# Substitutions in a minibinder against MbtK

An arginine projects from a helix of the actinomycete lysine N-acyltransferase MbtK, and a tyrosine, an aspartate and a glutamate of a 94-residue minibinder gather around it. The structures and binding effects described here are all computed, and none has been measured.

Target sequence: MSFQLTPVDPAADGPLLHSWVTAPRARFWQMQGASQADVVAAYAEIDASPHHDAFLGRVEGEPVFLTERYDPAADPVSQVFEVEPGDIGMHLLVGPTTVPVPGFTLAVMRTVLAWLFDDPVVHRVVVEPDAANTAVHRLNALAGFVVVGEVELPTKRALVSTCTREQFLASLRSSEMTA

Starting binder: QNLYYDDDNPKEQVEYFKKELENVVKELEEVKEADEDEEDEEEKEKKIKFLIELADEVMEDMLNYLIYVGPDNVDPEDVIEFLELVIEVLLLLA

This is the structural model for those sequences.
């Protein structure tokens, strides 16, 4: 499956993103009560930031996921986690589907990780999912993330996890062994 | 990160759906127990509405999954357990 990444256009993509981030499945994205105008404004702020980028992932033109990358040194996580040179932060939201392809979300996660590691200065990916999001912790482990610890962030308690390039590549070899 | 969890192993995928609905049951029980203290009825109503919507999503996802993989590829005991959780949600809403 081939994904194409396009930068989020806040005005054009606002209605789609609003429908995604306010759905119950997206509860850990922390935008449940947002208006469409709130969503447009949030992604316009990201678009204007030199430390944060947002992209839609597409299959044959259809948007299927939203990913963000950010500089963790410029993020609140740096107050509770030792950020290192070569670290990049990642957020990922998979859109809804009525045709669930088994392994789709893991394939998306691996595509995003490969994309981030394509930049040779990136050594380690940092994620800070809500500690209560137990499903994502299992998925992160399958993709090569290792838990660092639970921390308190301004808006949530998070389970900070990291994945080095080597840990990601090792996860791909393990997956091939079970095929 | 906020993901639809999907796994190549049907057993693990169905277990995810069951755990999601188990969480809904737990949270509904907690809301009903707090009801006696009258702390914030508007907040409780919003929480119940959210939990109903979440349960509806999980039920729809489970149905779509069963249609996609075929019911012969899922342990019927897991389907029965999921349906028991659906009934429990409905009883808590009654």
């Amino acid at each position: 499956m081939s994904f194409q990444l396009t930068p989020v256009d806040p005005a054009a993509d606002g209605p789609l993103l609003h429908s995604w981030v306010t759905a119950p499945r997206a509860r850990f994205w922390q935008m449940q009560g947002a208006s469409q105008a709130d969503v447009v404004a949030a992604y316009a702020e990201i678009d204007a930031s030199p430390h944060h980028d947002a992209f839609l992932g597409r299959v044959e033109g259809e948007p299927v996921f939203l990913t963000e990358r950010y500089d963790p040194a410029a993020d609140p996580v740096s107050q509770v986690f030792e950020v290192e040179p070569g670290d990049i932060g990642m957020h990922l939201l998979v859109g809804p589907t009525t045709v669930p392809v088994p392994g789709f979300t893991l394939a998306v996660m691996r595509t995003v990780l490969a994309w981030l590691f394509d930049d040779p200065v990136v050594h380690r990916v940092v994620v800070e999912p809500d500690a209560a999001n137990t499903a994502v912790h299992r998925l992160n482990a399958l993709a090569g993330f290792v838990v660092v610890g639970e921390v308190e962030l301004p808006t949530k308690r998070a389970l900070v996890s990291t994945c080095t390039r080597e840990q990601f590549l090792a996860s791909l070899r393990s997956s091939e062994m079970t095929a | 990160q906020n993901l639809y969890y999907d796994d190549d192993n049907p057993k693990e995928q169905v277990e995810y759906f069951k755990k999601e609905l188990e969480n809904v049951v737990k949270e509904l029980e907690e809301v009903k127990e707090a009801d006696e203290d009258e702390e914030d009825e508007e907040e409780k109503e919003k929480k119940i509405k959210f939990l109903i919507e979440l349960a509806d999503e999980v039920m729809e996802d489970m149905l779509n999954y069963l249609i996609y993989v075929g019911p012969d590829n899922v342990d019927p005991e897991d389907v029965i357990e999921f349906l028991e959780l659906v009934i429990e949600v409905l009883l808590l809403l009654a």

That arginine is the target's Arg138. The binder's N-terminal loop runs through the site beside it, while its second helix lies across the target's Pro24, Arg25 and Arg27 and the loop around Pro100. Each mutant is made from, and compared with, the best design so far.

## Asp6Asn/Leu54Trp/Tyr68Val

The binder's loop residue Asp6 hydrogen-bonds to target Phe104 and Thr105. On the second helix, Leu54 rests on target Pro24 and Arg27, and Tyr68 covers target Val99 through Pro102. The predicted effect is positive, and all three substitutions are carried forward. Asn6 makes a backbone hydrogen bond with target Gly103, Trp54 keeps the leucine's partners, and Val68 touches Pro100. The broad indole may cover proline and arginine better, though its contribution is not isolated.

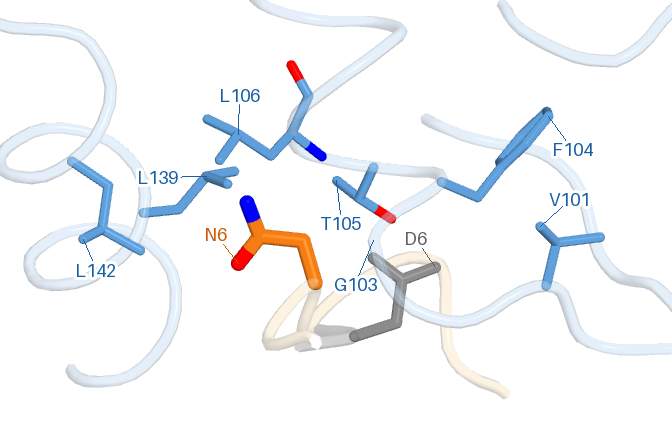
Asp6Asn, with the old side chain gray, the new one orange, and target residues including Gly103, Phe104 and Thr105 blue. Only one of the repeated predictions is pictured each time, with dashes for its possible hydrogen bonds; only those that persist from model to model count as bonds in the text.

## Asn6Glu/Glu53Ala

Binder Asn6 bonds to the backbone of target Gly103, and Glu53, on the second helix, grazes target Pro24. The predicted effect is neutral, so neither substitution is kept. Glu6 hydrogen-bonds to the backbone of target Phe104 and Thr105, Ala53 stays peripheral, and binder Phe50 loses target Gln32. Gains and losses may cancel.

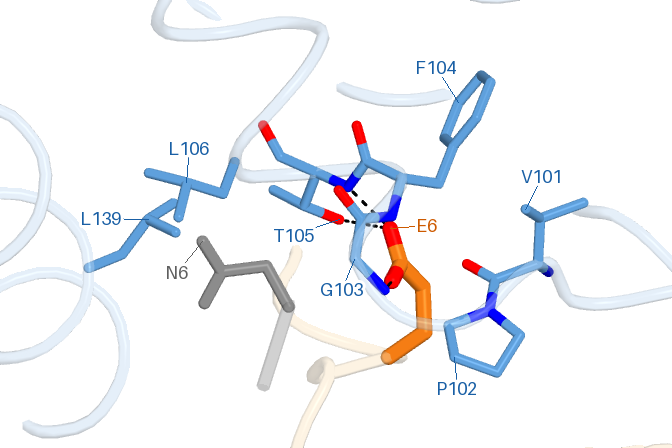
Asn6Glu beside target Val101 through Thr105.

## Tyr4Gln/Asn6Glu/Val68Tyr

In the binder's loop, Tyr4 skims target Arg25, Val94 and Thr105 and Asn6 holds Gly103, while helical Val68 meets Pro100. This mutant has a negative predicted effect and is dropped. Gln4 hydrogen-bonds to Arg25 and Tyr68 spreads over the target loop, but Glu6 trades the Gly103 bond for contact with Pro100. Added contacts need not improve a design, and these leave the cause unclear.

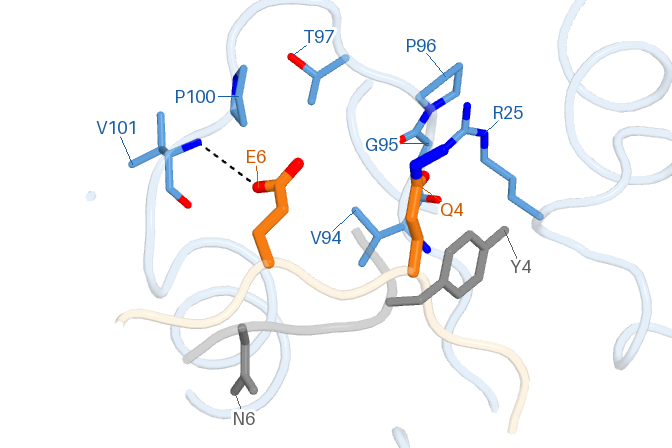
Asn6Glu and Tyr4Gln with target Arg25, Val94 and Pro100.

## Tyr5Trp/Asn6Tyr/Asp7Gln

The binder's loop engages target Arg138 through a hydrogen bond from Tyr5 and a salt bridge from Asp7, with Asn6 bonded to Gly103 between them. The predicted effect is negligible, and the best design so far stands. Both links to Arg138 disappear, while Tyr6 keeps the backbone bond and reaches target Thr97 and Pro100, which may compensate.

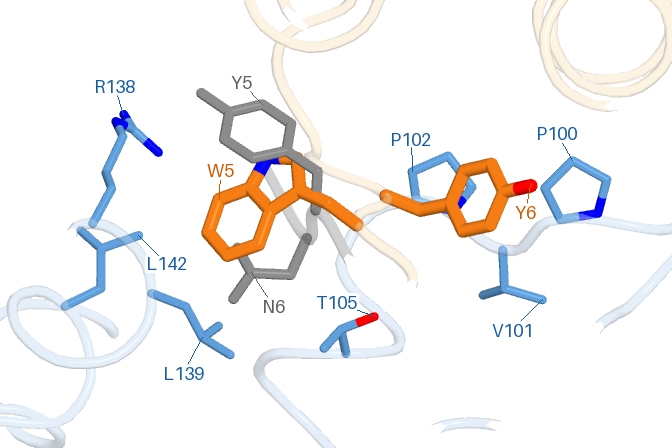
Asn6Tyr and Tyr5Trp near target Pro100, Thr105 and Arg138.

## Asp8Glu/Glu12Ile

Binder Asp8, in the loop, brushes target Pro102 and Gly103, and Glu12, on the first helix, lies against Arg138. Here the predicted effect is positive, and the mutant becomes the best design so far. Glu8 remains marginal, Ile12 still meets Arg138, and binder Asn6 gains a backbone hydrogen bond with target Phe104. Isoleucine may suit the arginine's aliphatic stem, or either substitution may help seat the loop.

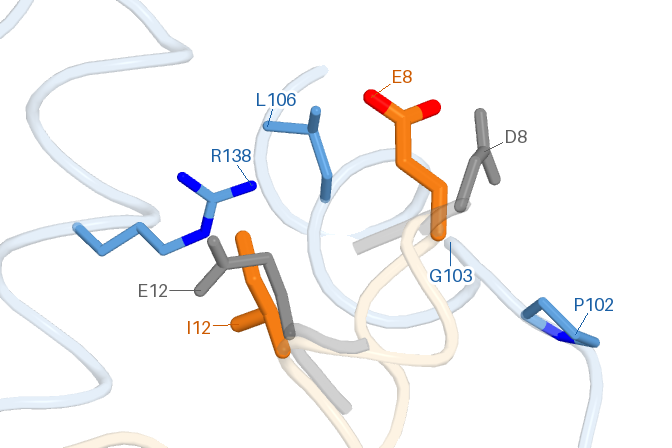
Glu12Ile and Asp8Glu with target Pro102, Gly103 and Arg138.

## Asn2Gly/Val68Ile

Binder Asn2 uses its backbone to bond with target Leu92 and Asn133, and Val68 now sits on Val99 and Pro100. With a neutral predicted effect, the pair is not adopted. Gly2 bonds to the backbone of target Val94 instead, and Ile68 keeps the valine's contacts. Position 2 may therefore work mainly through its main chain.

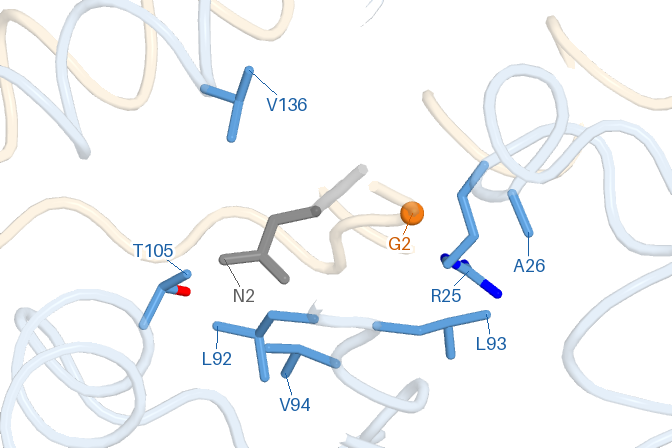
Asn2Gly alongside target Leu92, Leu93 and Val94.

## Leu3Gln/Asn6Tyr/Tyr65Leu

Binder Leu3 leans on target Arg25, Asn6 pairs with the backbone of Gly103 and Phe104, and Tyr65, on the second helix, covers Pro100. The predicted effect is strongly negative, and the mutant is discarded. Gln3 moves to target Val136 and Leu139, Tyr6 loses the backbone bonds, and Leu65 finds no lasting partner. Tyr6 was tolerated in an earlier combination, so the other substitutions may share the blame.

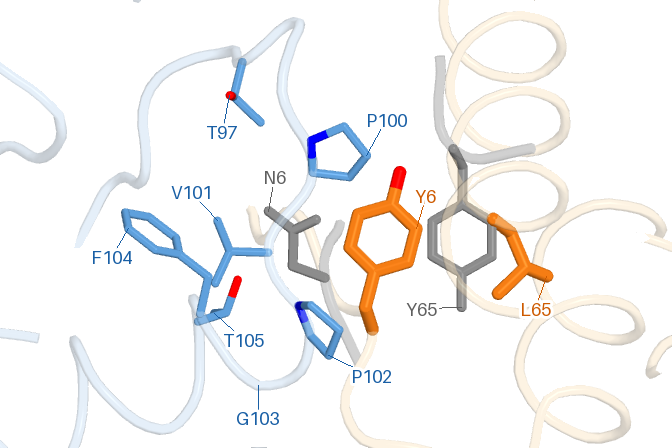
Asn6Tyr and Tyr65Leu around target Pro100, Gly103 and Phe104.

## Trp54Leu/Val68Lys

Binder Trp54 lies over target Pro24 and Arg27, and Val68 over Val99 and Pro100. A large negative predicted effect rules this pair out. Leu54 reaches the same partners with a smaller surface, and Lys68 loses Val99. Reduced coverage and a charge beside a nonpolar patch are both plausible costs.

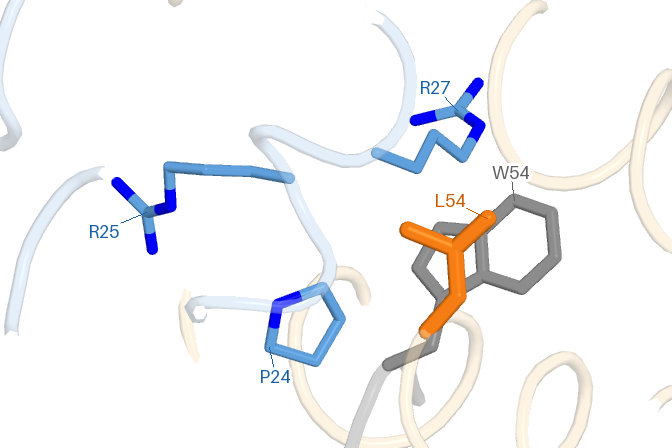
Trp54Leu against target Pro24, Arg25 and Arg27.

## Gln1Gly/Asn2Tyr/Phe50Glu

At the binder's tip, Gln1 hydrogen-bonds to target His91 and Asn2 to Leu92, while Phe50, on the second helix, contacts Pro24 and Arg27. The predicted effect is negative, and nothing is kept. Gly1 only grazes target Asn133, Tyr2 turns to Arg25 and Leu93, and Glu50 makes no stable contact. Losing the terminal anchor or the aromatic cover could explain the decline.

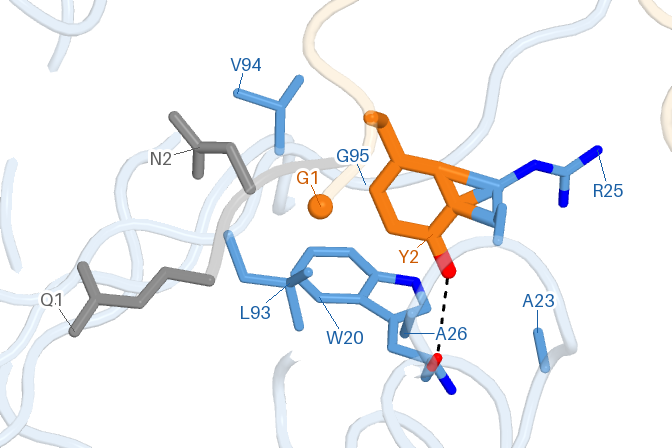
Asn2Tyr and Gln1Gly near target Arg25 and Leu93, with the old binder laid onto the new pose.

## Glu53Tyr/Asp61Asn

On the binder's second helix, Glu53 scarcely reaches target Pro24, whereas Asp61 forms a salt bridge with Arg25. The predicted effect is sharply negative, and the mutant is set aside. It cannot be placed reliably on the target, so its contacts are unknown. Removing acidic charge near Arg25 is a likely cause, though the bulky tyrosine may contribute.

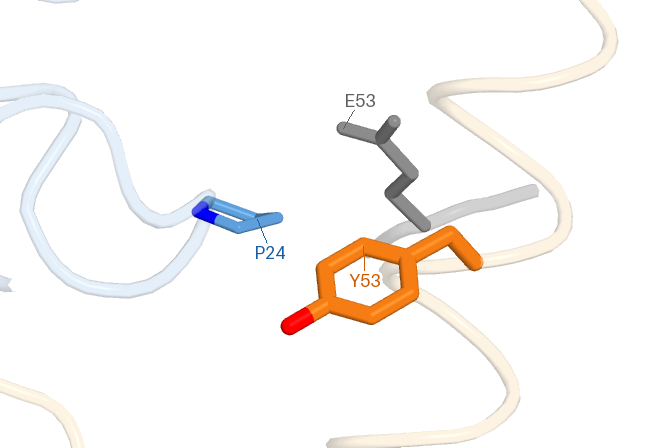
Glu53Tyr beside target Pro24.

## Glu20Arg/Asn64Thr

Glu20, on the binder's first helix, pairs with target Arg27, and Asn64, on the second, touches Thr98 and Pro100. These substitutions are rejected for a strongly negative predicted effect. No dependable binding arrangement emerges. Charge reversal probably turns attraction to Arg27 into repulsion, but Thr64 is not tested alone.

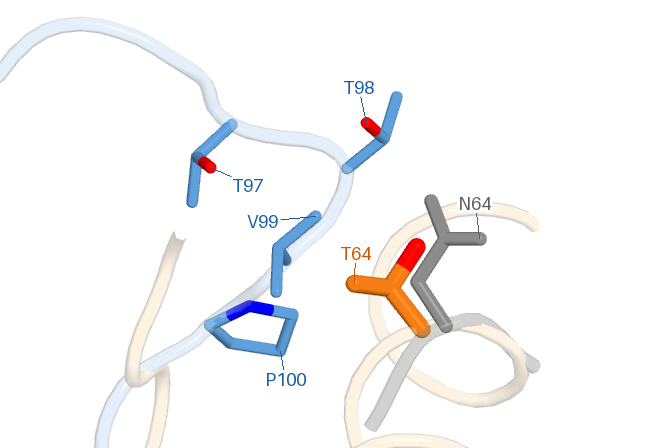
Asn64Thr near target Thr98 and Pro100, with the mutant laid onto the earlier design's pose.

## Gln1Phe/Asp7Met

Binder Gln1 bonds to target His91, and Asp7 bridges to Arg138. Replacing both has a strongly negative predicted effect, so they stay. In the mutant the binder shifts: Phe1 settles on target Arg25, Ala26 and Leu93, Met7 has no steady partner, and Asn6 and Ile12 lose their backbone bonds and Arg138 contact, respectively. The original polar residues may hold the loop in register.

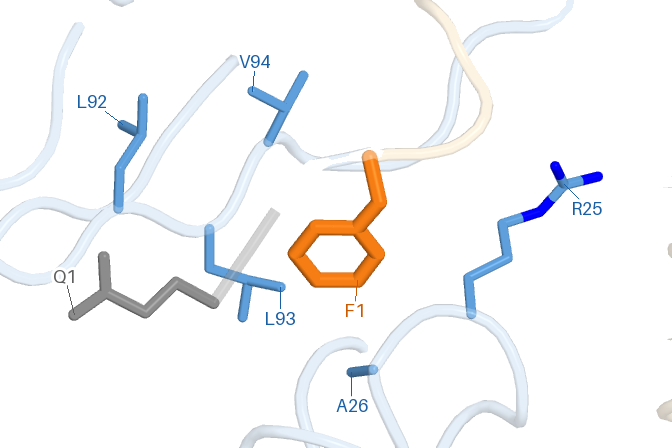
Gln1Phe with target Arg25, Ala26 and Leu93, the old binder overlaid on the new pose.

## Asp7Ser/Glu57Ile

Binder Asp7 pairs with target Arg138, while Glu57, on the second helix, engages both the charge and the backbone of Arg25. The predicted effect is heavily negative, and neither substitution survives. Ser7 merely brushes target Pro102 and Gly103, and Ile57 touches Pro24 and Arg25 without polar bonds. Packing alone apparently cannot replace the lost salt bridges.

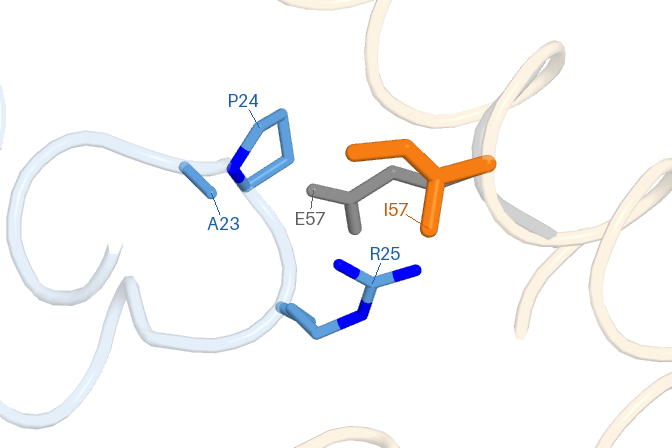
Glu57Ile next to target Ala23, Pro24 and Arg25.

## Gln1Arg/Glu53Asp/Val68Met

Binder Gln1 hydrogen-bonds to target His91, Glu53 skirts Pro24, and Val68 rests on Val99 and Pro100. The predicted effect comes out negative, leaving the best design so far unchanged. Arg1 lies against target Trp29 and His91 without the hydrogen bond, and binder Asn6 loses its bond to Phe104. Asp53 and Met68 keep their predecessors' contacts, which tentatively points to position 1.

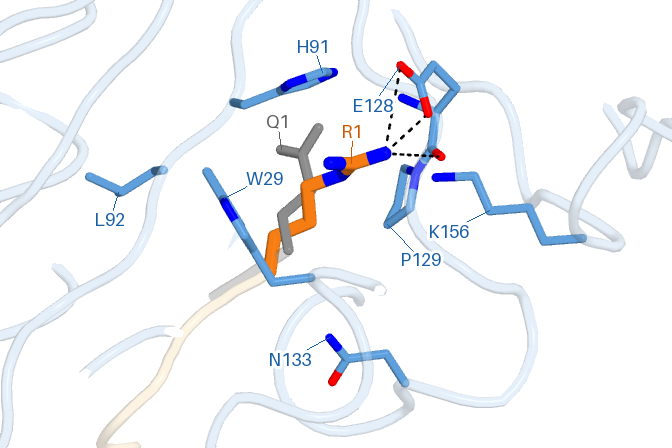
Gln1Arg among target Trp29, His91 and Glu128.

## Leu3Ala/Asp7Gly/Glu20Ala

Binder Leu3 contacts target Arg25, while Asp7 and Glu20 pair with Arg138 and Arg27. Trimming all three has a large negative predicted effect, and the mutant is dropped. Its position on the target is too uncertain to assign contacts. Removing partners for these arginines together probably leaves too little to orient the binder.

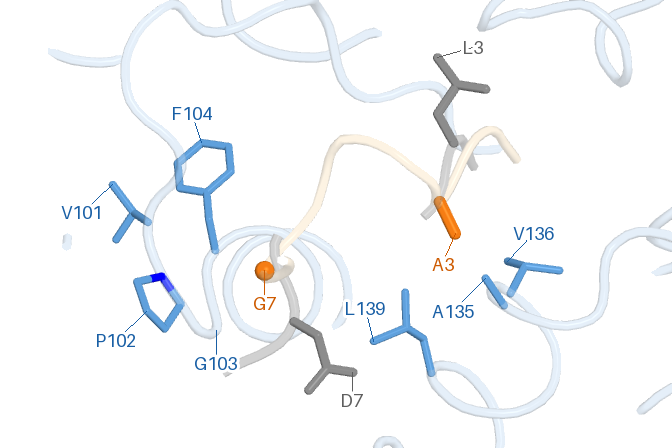
Leu3Ala and Asp7Gly with target Gly103, Phe104, Val136 and Leu139.

## Leu3Ser/Asp7Tyr/Ile12Trp

Binder Leu3 sits against target Arg25, and Asp7 and Ile12 both engage Arg138. The predicted effect is strongly negative, so none of these is carried forward. The binder moves, with Ser3 bonding through its backbone to target Thr105, Tyr7 meeting Pro102, and Trp12 hardly reaching Thr134 and Ala135. Binder Asn6 loses its backbone bonds, suggesting that the bulky rings or the lost leucine unseat the loop.

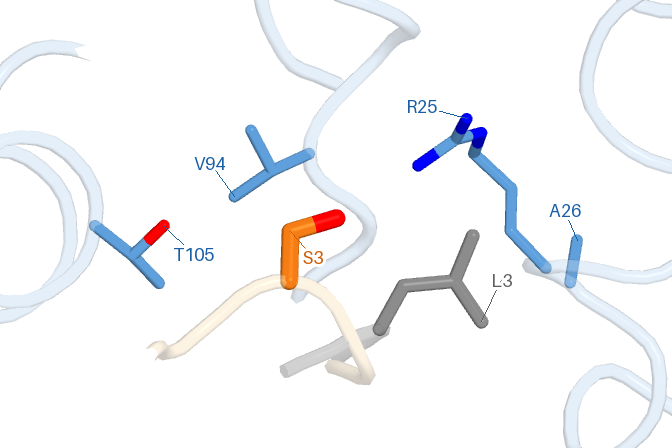
Leu3Ser near target Arg25, Val94 and Thr105.

## The resulting design

The best design overall is Asp6Asn/Asp8Glu/Glu12Ile/Leu54Trp/Tyr68Val. Relative to the start, its predicted effect is strongly positive, and its interface is modelled with confidence.

Final binder: QNLYYNDENPKIQVEYFKKELENVVKELEEVKEADEDEEDEEEKEKKIKFLIEWADEVMEDMLNYLIVVGPDNVDPEDVIEFLELVIEVLLLLA

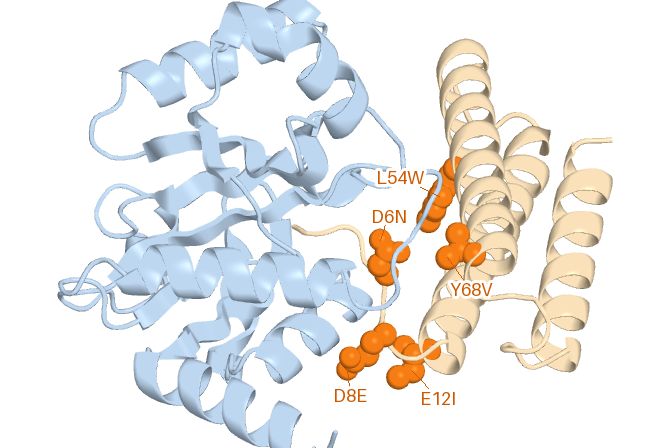
The whole final complex, with the target pale blue, the binder pale orange, and side chains that differ from the start as orange spheres.

## What MbtK wants from a binder

The predictions favor acidic side chains facing the target's arginines: binder Glu57 and Asp61 at Arg25, Glu20 at Arg27, and Asp7 at Arg138. Losing Asp7 is tolerated only in a mutant that still has Glu12 and gains contacts through Tyr6. Because substitutions always come in groups, each individual role is an inference.

They also favor nonpolar cover: aromatic Phe50 and Trp54 over target Pro24 and Arg27, Tyr65 and a branched valine or isoleucine at 68 over Pro100, and Ile12 against Arg138. The binder's loop fares best with Gln1 hydrogen-bonded to target His91, leucine at 3, and Asn6 paired with the backbone of Gly103 and Phe104.

The predictions argue against removing or reversing the arginine-facing charges, shrinking the aromatics that cover the prolines, placing charge at binder positions 50 or 68, and adding bulk that pulls the N-terminal loop away from its hydrogen bonds.